A tyrosine on a short helix is the landmark of this site on bacterial 2-amino-4-hydroxy-6-hydroxymethyldihydropteridine pyrophosphokinase, an enzyme of folate synthesis. Around it lie hydrophobic side chains, acidic residues and part of a sheet. The binder is a 65-residue miniprotein. All structures here are predicted, and every binding outcome is computed from them, not measured.

Target: MHTVYLSLGSNIGNRKRAMREAIEKIGKEIGPVIRQSSLLETAPWGFESPNMFLNACVCVETDLPPRRLLDATQRIERDMGRLSKSTDGQYHDRIIDIDILLYDAVKVNEPDLQIPHPLMYERDFVMTPLQEVLVEK

Starting binder: NKFDFLKKYTIEEAKELIRRLMKSRPPDKDGIYKVRLPNGEILRLNKAEYIQAKAEVIEKLLAKQ

The predicted pose of the binder on its target:
Amino acid sequence: MHTVYLSLGSNIGNRKRAMREAIEKIGKEIGPVIRQSSLLETAPWGFESPNMFLNACVCVETDLPPRRLLDATQRIERDMGRLSKSTDGQYHDRIIDIDILLYDAVKVNEPDLQIPHPLMYERDFVMTPLQEVLVEK
Amino acid sequence: NKFDFLKKYTIEEAKELIRRLMKSRPPDKDGIYKVRLPNGEILRLNKAEYIQAKAEVIEKLLAKQ
């Protein structure tokens, strides 16, 4: 049993429904969600989009090892992103993004899997909701 | 290690420090993040040290679990 922290982002369509659906799928496919942050609305930073983001973090207990956890998060993203994108091909506007932030106190450094997530410390839209779920009082 | 003082912090002090680290943005014109510690001292951090401070605080918080 491992404690993992996931970042969730949604910036297209019914963002609140997408967040709820993603958390339900995480609970079914990855493991019980033991803590969930508030939803944080932010302007898109680092790319152009007319859509505001909703961001959250969840704390999840799982038996999945890190590589299988990555596979599961990517599967959930694909399943929820099955709706056709517009012909403009803008993949950074997504129904849901799920990033692995932390996996216990473990460090992983592989080409397509880095834990702790290398950019999380610089991203307020990650760090703010992450602070809410790091430690339960 | 510049952050060895964290070994003596309570979980509540560590949580407050991460809040203060977040509030120290943006850095000054020299790229220095100024962080006021609970004891009143001002910690001056370059970008790499700022990132390391957050990482050290999170590692401490994770170790409680």

Residues numbered above 100 belong to the target, as do Tyr5 and Arg35; the rest are the binder's unless marked. Initially, the binder's third helix sets Ile51, Lys54, Ala55 and Ile58 against that tyrosine, Tyr121, while its second helix meets Met127 and Gln131. This is our first working design, which stays in place until a variant beats it.

## Variant 1

The R25K, L62Y, K64R variant is predicted to bind far more weakly than the working design. No reliable pose emerges. Arg25 had a salt bridge with Asp124, Leu62 rested on Tyr5 and Leu102, and Lys64 had no steady partner. The bulky tyrosine may crowd the sheet, though it is not tested alone.

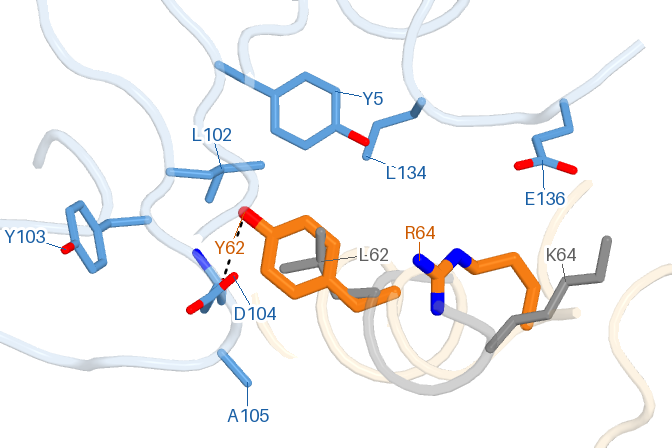
L62Y and K64R near target Tyr5, Leu102 and Leu134, with old side chains gray, new ones orange and target residues blue. Throughout, dashed lines are the polar contacts of just the one model drawn; a bond that most other predictions lack is treated as absent in the text.

## Variant 2

Swapping in K47E, I58F and L61M is predicted to leave a much weaker binder, whose placement is uncertain. Lys47 and Leu61 only grazed the target, but Ile58 nestled among Leu102, Tyr121, Met127 and Leu134. A phenyl ring may not fit there, and Glu47 could repel Glu122.

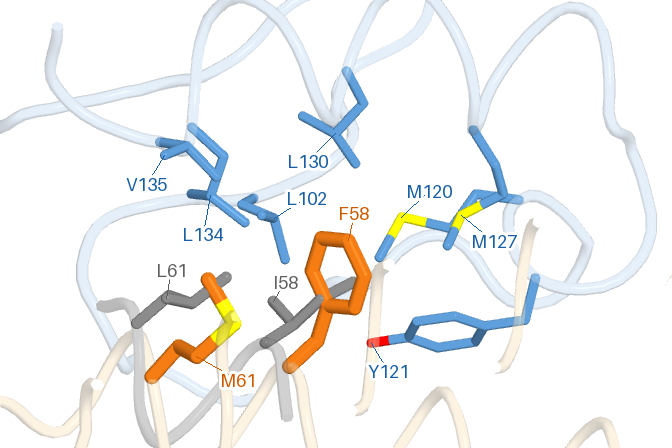
I58F and L61M with target Leu102, Tyr121, Met127 and Leu134.

## Variant 3

The K54E, I58L variant is expected to lose a great deal of affinity. It too lacks a dependable pose. Lys54 lay against Tyr121 and hydrogen-bonded to its backbone; glutamate cannot donate such a bond. Leucine keeps the volume of Ile58 but branches differently, which could also matter.

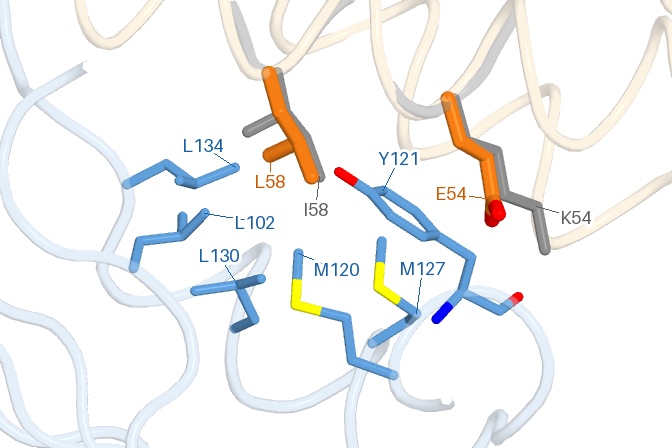
I58L and K54E with target Leu102, Tyr121 and Met127.

## Variant 4

Per the model, binding after K15E, M22K and L61I moves upward, making this the working design. Met22 lay on Met127, whereas Lys22 lies along Thr128 and Gln131, with a backbone hydrogen bond to Thr128. Glu15 settles onto Val135, and Ile61 just brushes Leu134.

Nearby, Arg19 meets Gln131, and Ser24 makes backbone and side-chain hydrogen bonds to Asp124, while Arg25 loses its salt bridge. The gain plausibly reflects this reseating of the second helix and following loop.

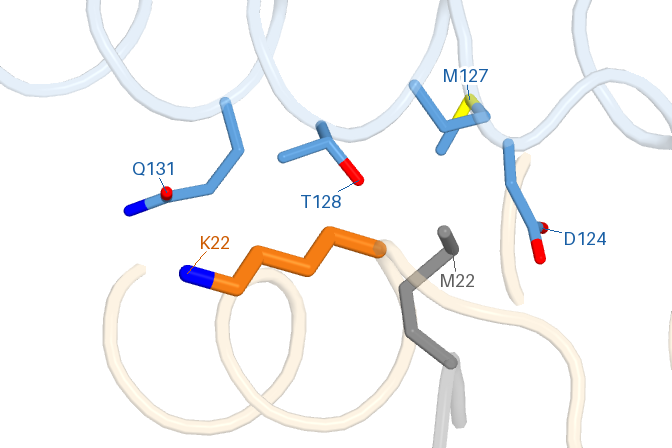
M22K with target Asp124, Met127, Thr128 and Gln131.

## Variant 5

K54I with Q65V amounts to a large predicted setback, with no trustworthy pose. Lys54 bonded to the Tyr121 backbone, and Gln65 to Tyr5 and the Leu134 backbone. Neither new side chain can hydrogen-bond, a possible explanation.

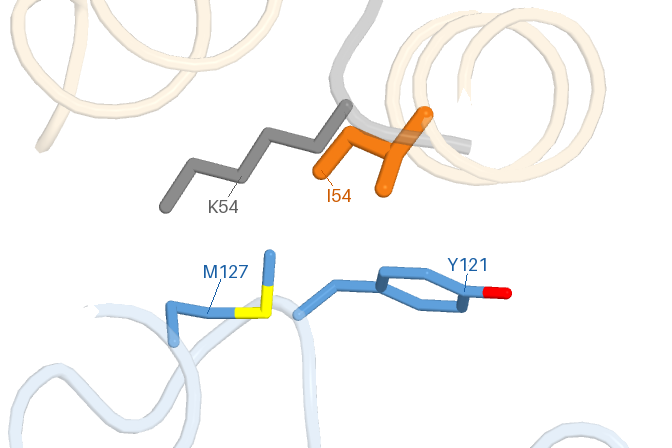
K54I with target Tyr121 and Met127.

## Variant 6

In silico, the affinity of the K23H, A55H, I58M variant falls steeply, and its position is unresolved. Lys23 was marginal, but Ala55 and Ile58 both pressed on Tyr121. Histidine may need more room than alanine leaves, while methionine exchanges a compact shape for a flexible one.

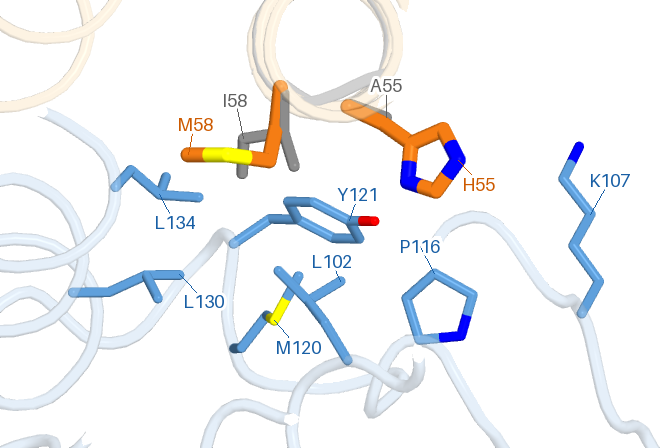
I58M and A55H, laid onto the earlier design's pose, with target Leu102, Met120 and Tyr121.

## Variant 7

The R19N, L62V variant is expected to bind far more strongly, and it becomes the working design. Asn19 withdraws to a glancing touch on Gln131. Where Leu62 reached Tyr5, Leu102 and Ala105, Val62 sits on Asp104 and Ala105, and Glu59 loses its salt bridge with Lys107. Smaller side chains may let the helices seat better, but the contacts alone hardly explain so large a gain.

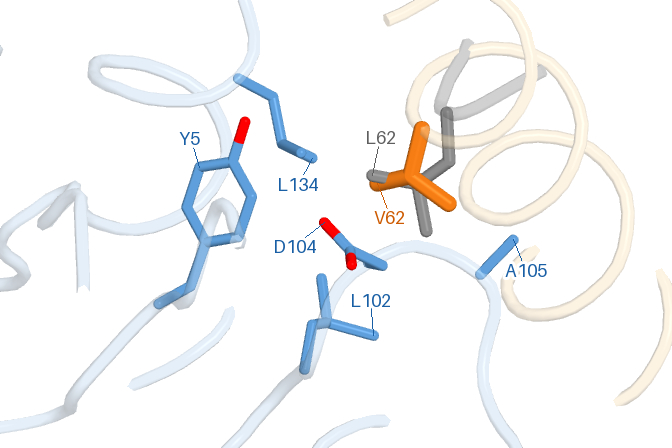
L62V with target Tyr5, Leu102, Asp104 and Ala105.

## Variant 8

Introducing K8D, K22M and Y50R should leave a weaker binder, by the prediction. Positions 8 and 50 have no steady target contact before or after. Met22 lies on Asp124 and Met127 instead of Thr128 and Gln131, and Ser24 loses its bonds to Asp124. This largely reverses the shift in variant 4, suggesting that Lys22 supports that arrangement.

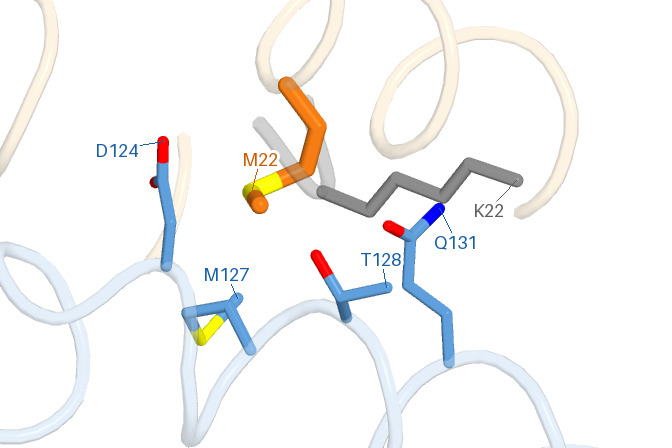
K22M with target Asp124, Met127, Thr128 and Gln131.

## Variant 9

The K54P, Q65N variant is predicted to lose much of its affinity and finds no convincing pose. Proline removes the lysine that bonded to Tyr121 and probably distorts the third helix. Asparagine may fall short of Tyr5, which Gln65 reached.

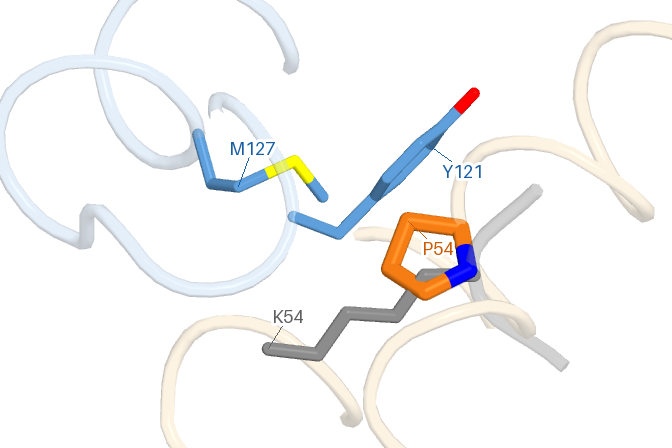
K54P, laid onto the earlier design's pose, with target Tyr121 and Met127.

## Variant 10

With K22E, K54Q and Q65R, modelled binding moves sharply downward. Gln54 still lies on Tyr121 and Met127 but lacks the backbone hydrogen bond. Arg65 trades Tyr5 for the Leu134 backbone and Glu136, approaching the like-charged Arg35. Glu22 still bonds to Thr128, though no longer through its backbone, and Ser24 releases Asp124. Any of these could contribute.

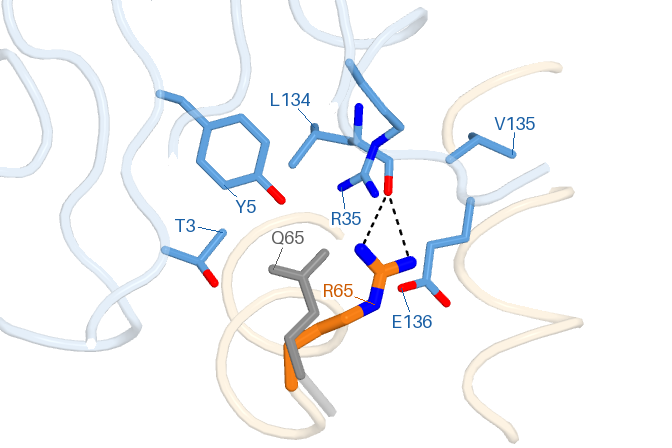
Q65R with target Tyr5, Arg35, Leu134 and Glu136.

## Variant 11

The computed verdict on E15K with I18L is a large setback. Locally, little looks amiss: Lys15 keeps Val135 and adds a bond to the Leu134 backbone, while Leu18 stays on Gln131. However, Lys22 and Ser24 lose their backbone hydrogen bonds, so the cost may be paid farther along the helix.

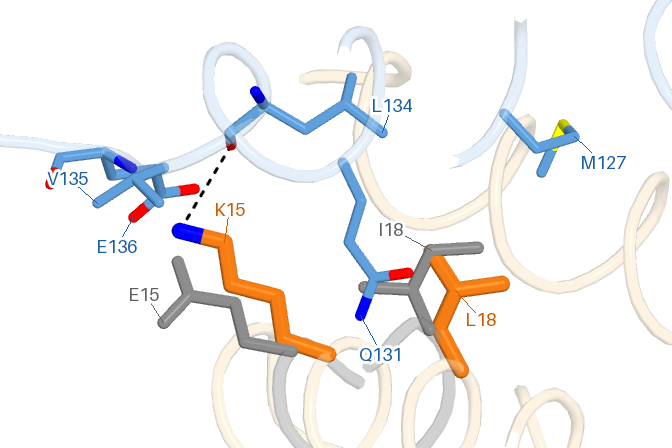
E15K and I18L with target Gln131, Leu134 and Val135.

## Variant 12

In silico, affinity declines greatly with N19R and I51T. Arg19 only skims Gln131, as Asn19 did. Ile51 covered Tyr121 and Glu122, whereas the smaller, polar threonine scarcely reaches Tyr121. Lost cover on the ring is a plausible cost, as are the broken Lys22 and Ser24 hydrogen bonds.

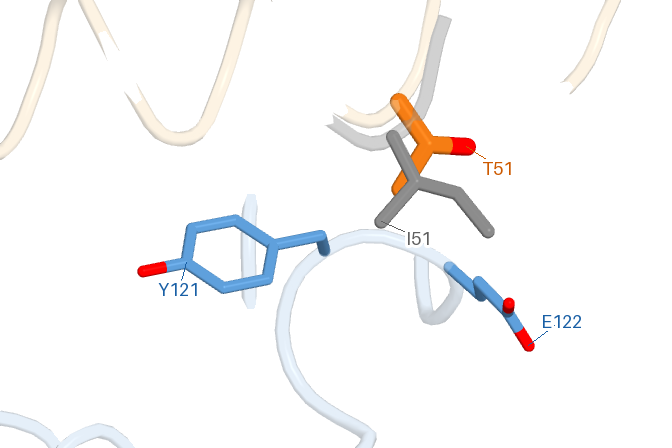
I51T with target Tyr121 and Glu122.

## Variant 13

The I18L, N19R, Y50R variant is predicted to bind more weakly than the working design. The replaced positions keep much the same contacts: Leu18 rests on Gln131, Arg19 grazes it, and Arg50 has no steady partner. The cause may be indirect, since Lys22 and Ser24 lose their backbone bonds and Lys54 leaves Met127.

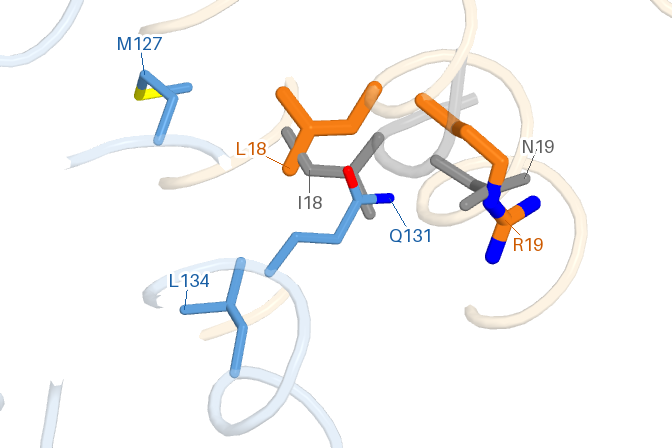
I18L and N19R with target Met127, Gln131 and Leu134.

## Variant 14

Swapping in I51T and I58T gives what is predicted to be a much weaker binder, without a settled pose. Both isoleucines lay against Tyr121. Threonine keeps their branching but offers less hydrophobic surface, and a hydroxyl probably suits the Leu102 and Met127 patch poorly.

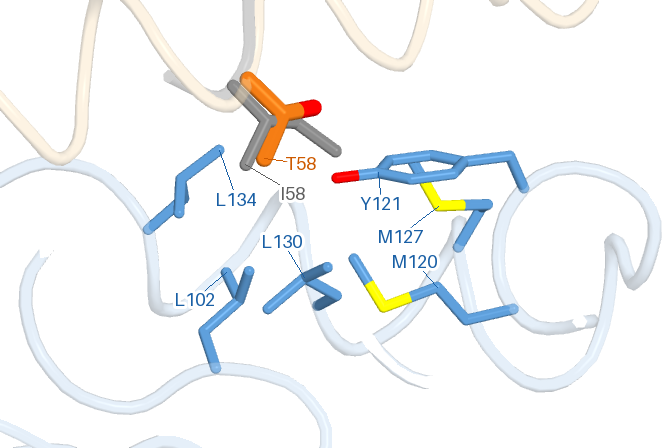
I58T with target Leu102, Tyr121 and Met127.

## Variant 15

The N19I, S24P, Q65E variant is expected to shed considerable affinity. Ile19 gains packing on Gln131, but the holds that Ser24 and Gln65 had on Asp124 and Tyr5 are gone. Proline has neither serine's hydroxyl nor a backbone NH to offer a carboxylate. The salt bridge from Lys47 to Glu122 also disappears.

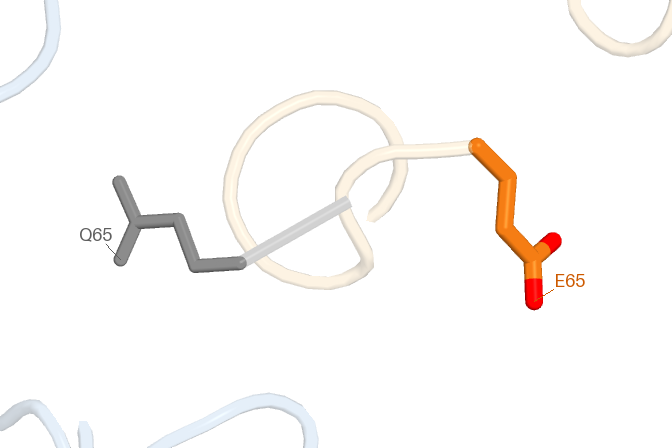
Q65E, with the old binder laid onto the new pose and no target residue close enough to draw.

## Variant 16

Per the model, E15D with V62M moves binding downward. Asp15 retains Val135 and adds a backbone bond to Gln131. Met62 keeps valine's partners and extends to Tyr5 and Leu102, yet Lys22 and Ser24 lose their backbone bonds. Extra bulk here may shift the binder.

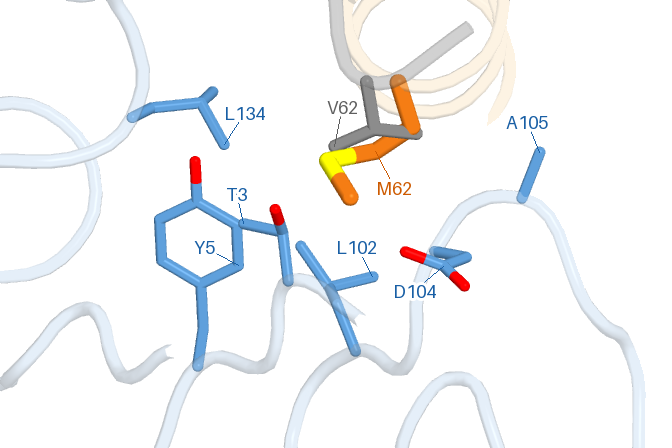
V62M with target Tyr5, Leu102, Asp104 and Ala105.

## Variant 17

K54L with V62L comes out as a large predicted setback. Leu54 touches Tyr121 but gives up its backbone bond and Met127. Leu62 returns to Tyr5 and Leu102, leaving Asp104. The Lys22 and Ser24 backbone bonds also go, so the added hydrophobic contact seems poor compensation.

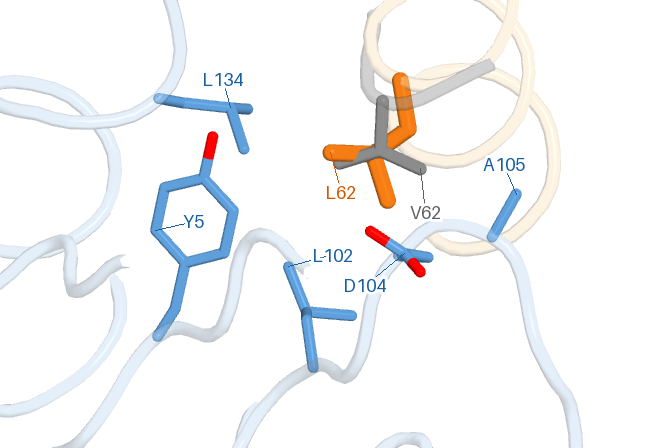
V62L with target Tyr5, Leu102, Asp104 and Ala105.

## Variant 18

In silico, the E15M, I51K variant's affinity declines. Met15 spreads from Val135 onto Gln131 and Leu134. Lys51 keeps Tyr121, bonds to the Pro118 backbone and forms a salt bridge with Glu122. These attractive additions may be outweighed by the loss, once more, of the Lys22 and Ser24 backbone bonds.

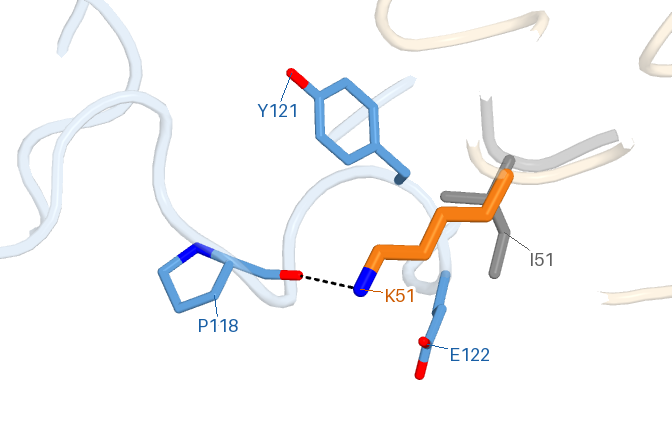
I51K with target Pro118, Tyr121 and Glu122.

## What the target wants

Variant 7 is the best overall, carrying K15E, R19N, M22K, L61I and L62V. Its interface is confidently modelled, and its predicted binding is far better than the starting design's.

Final binder: NKFDFLKKYTIEEAEELINRLKKSRPPDKDGIYKVRLPNGEILRLNKAEYIQAKAEVIEKIVAKQ

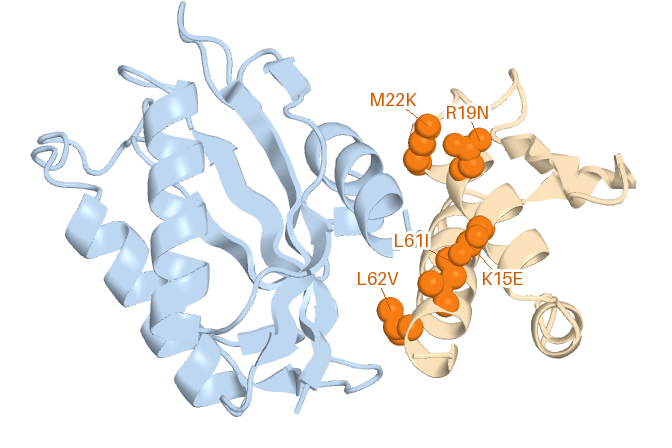
The final complex, target pale blue and binder pale orange, with side chains that differ from the start as orange spheres.

Because replacements always came in groups, individual preferences remain inferences. Around Tyr121, the predictions favor isoleucines at 51 and 58, a small alanine at 55, and Lys54, whose long chain packs while its amine can bond to the target backbone. Every variant altering 54 or 58 fares far worse. Lys47 complements Glu122, and toward the helix end the preference is for Ile61 on Leu134, a compact Val62 on Asp104 and Ala105, and Gln65 bonding to Tyr5.

Along the second helix and loop, the predictions favor Glu15 on Val135, Ile18 on Gln131, a modest Asn19, and Lys22 and Ser24 holding Thr128 and Asp124. They disfavor bulk at 62, threonine in place of the isoleucines around Tyr121, and proline at 24 or 54. They also warn against chasing extra contacts: new salt bridges and packing repeatedly fail to pay when the backbone bond from Ser24 to Asp124 is lost.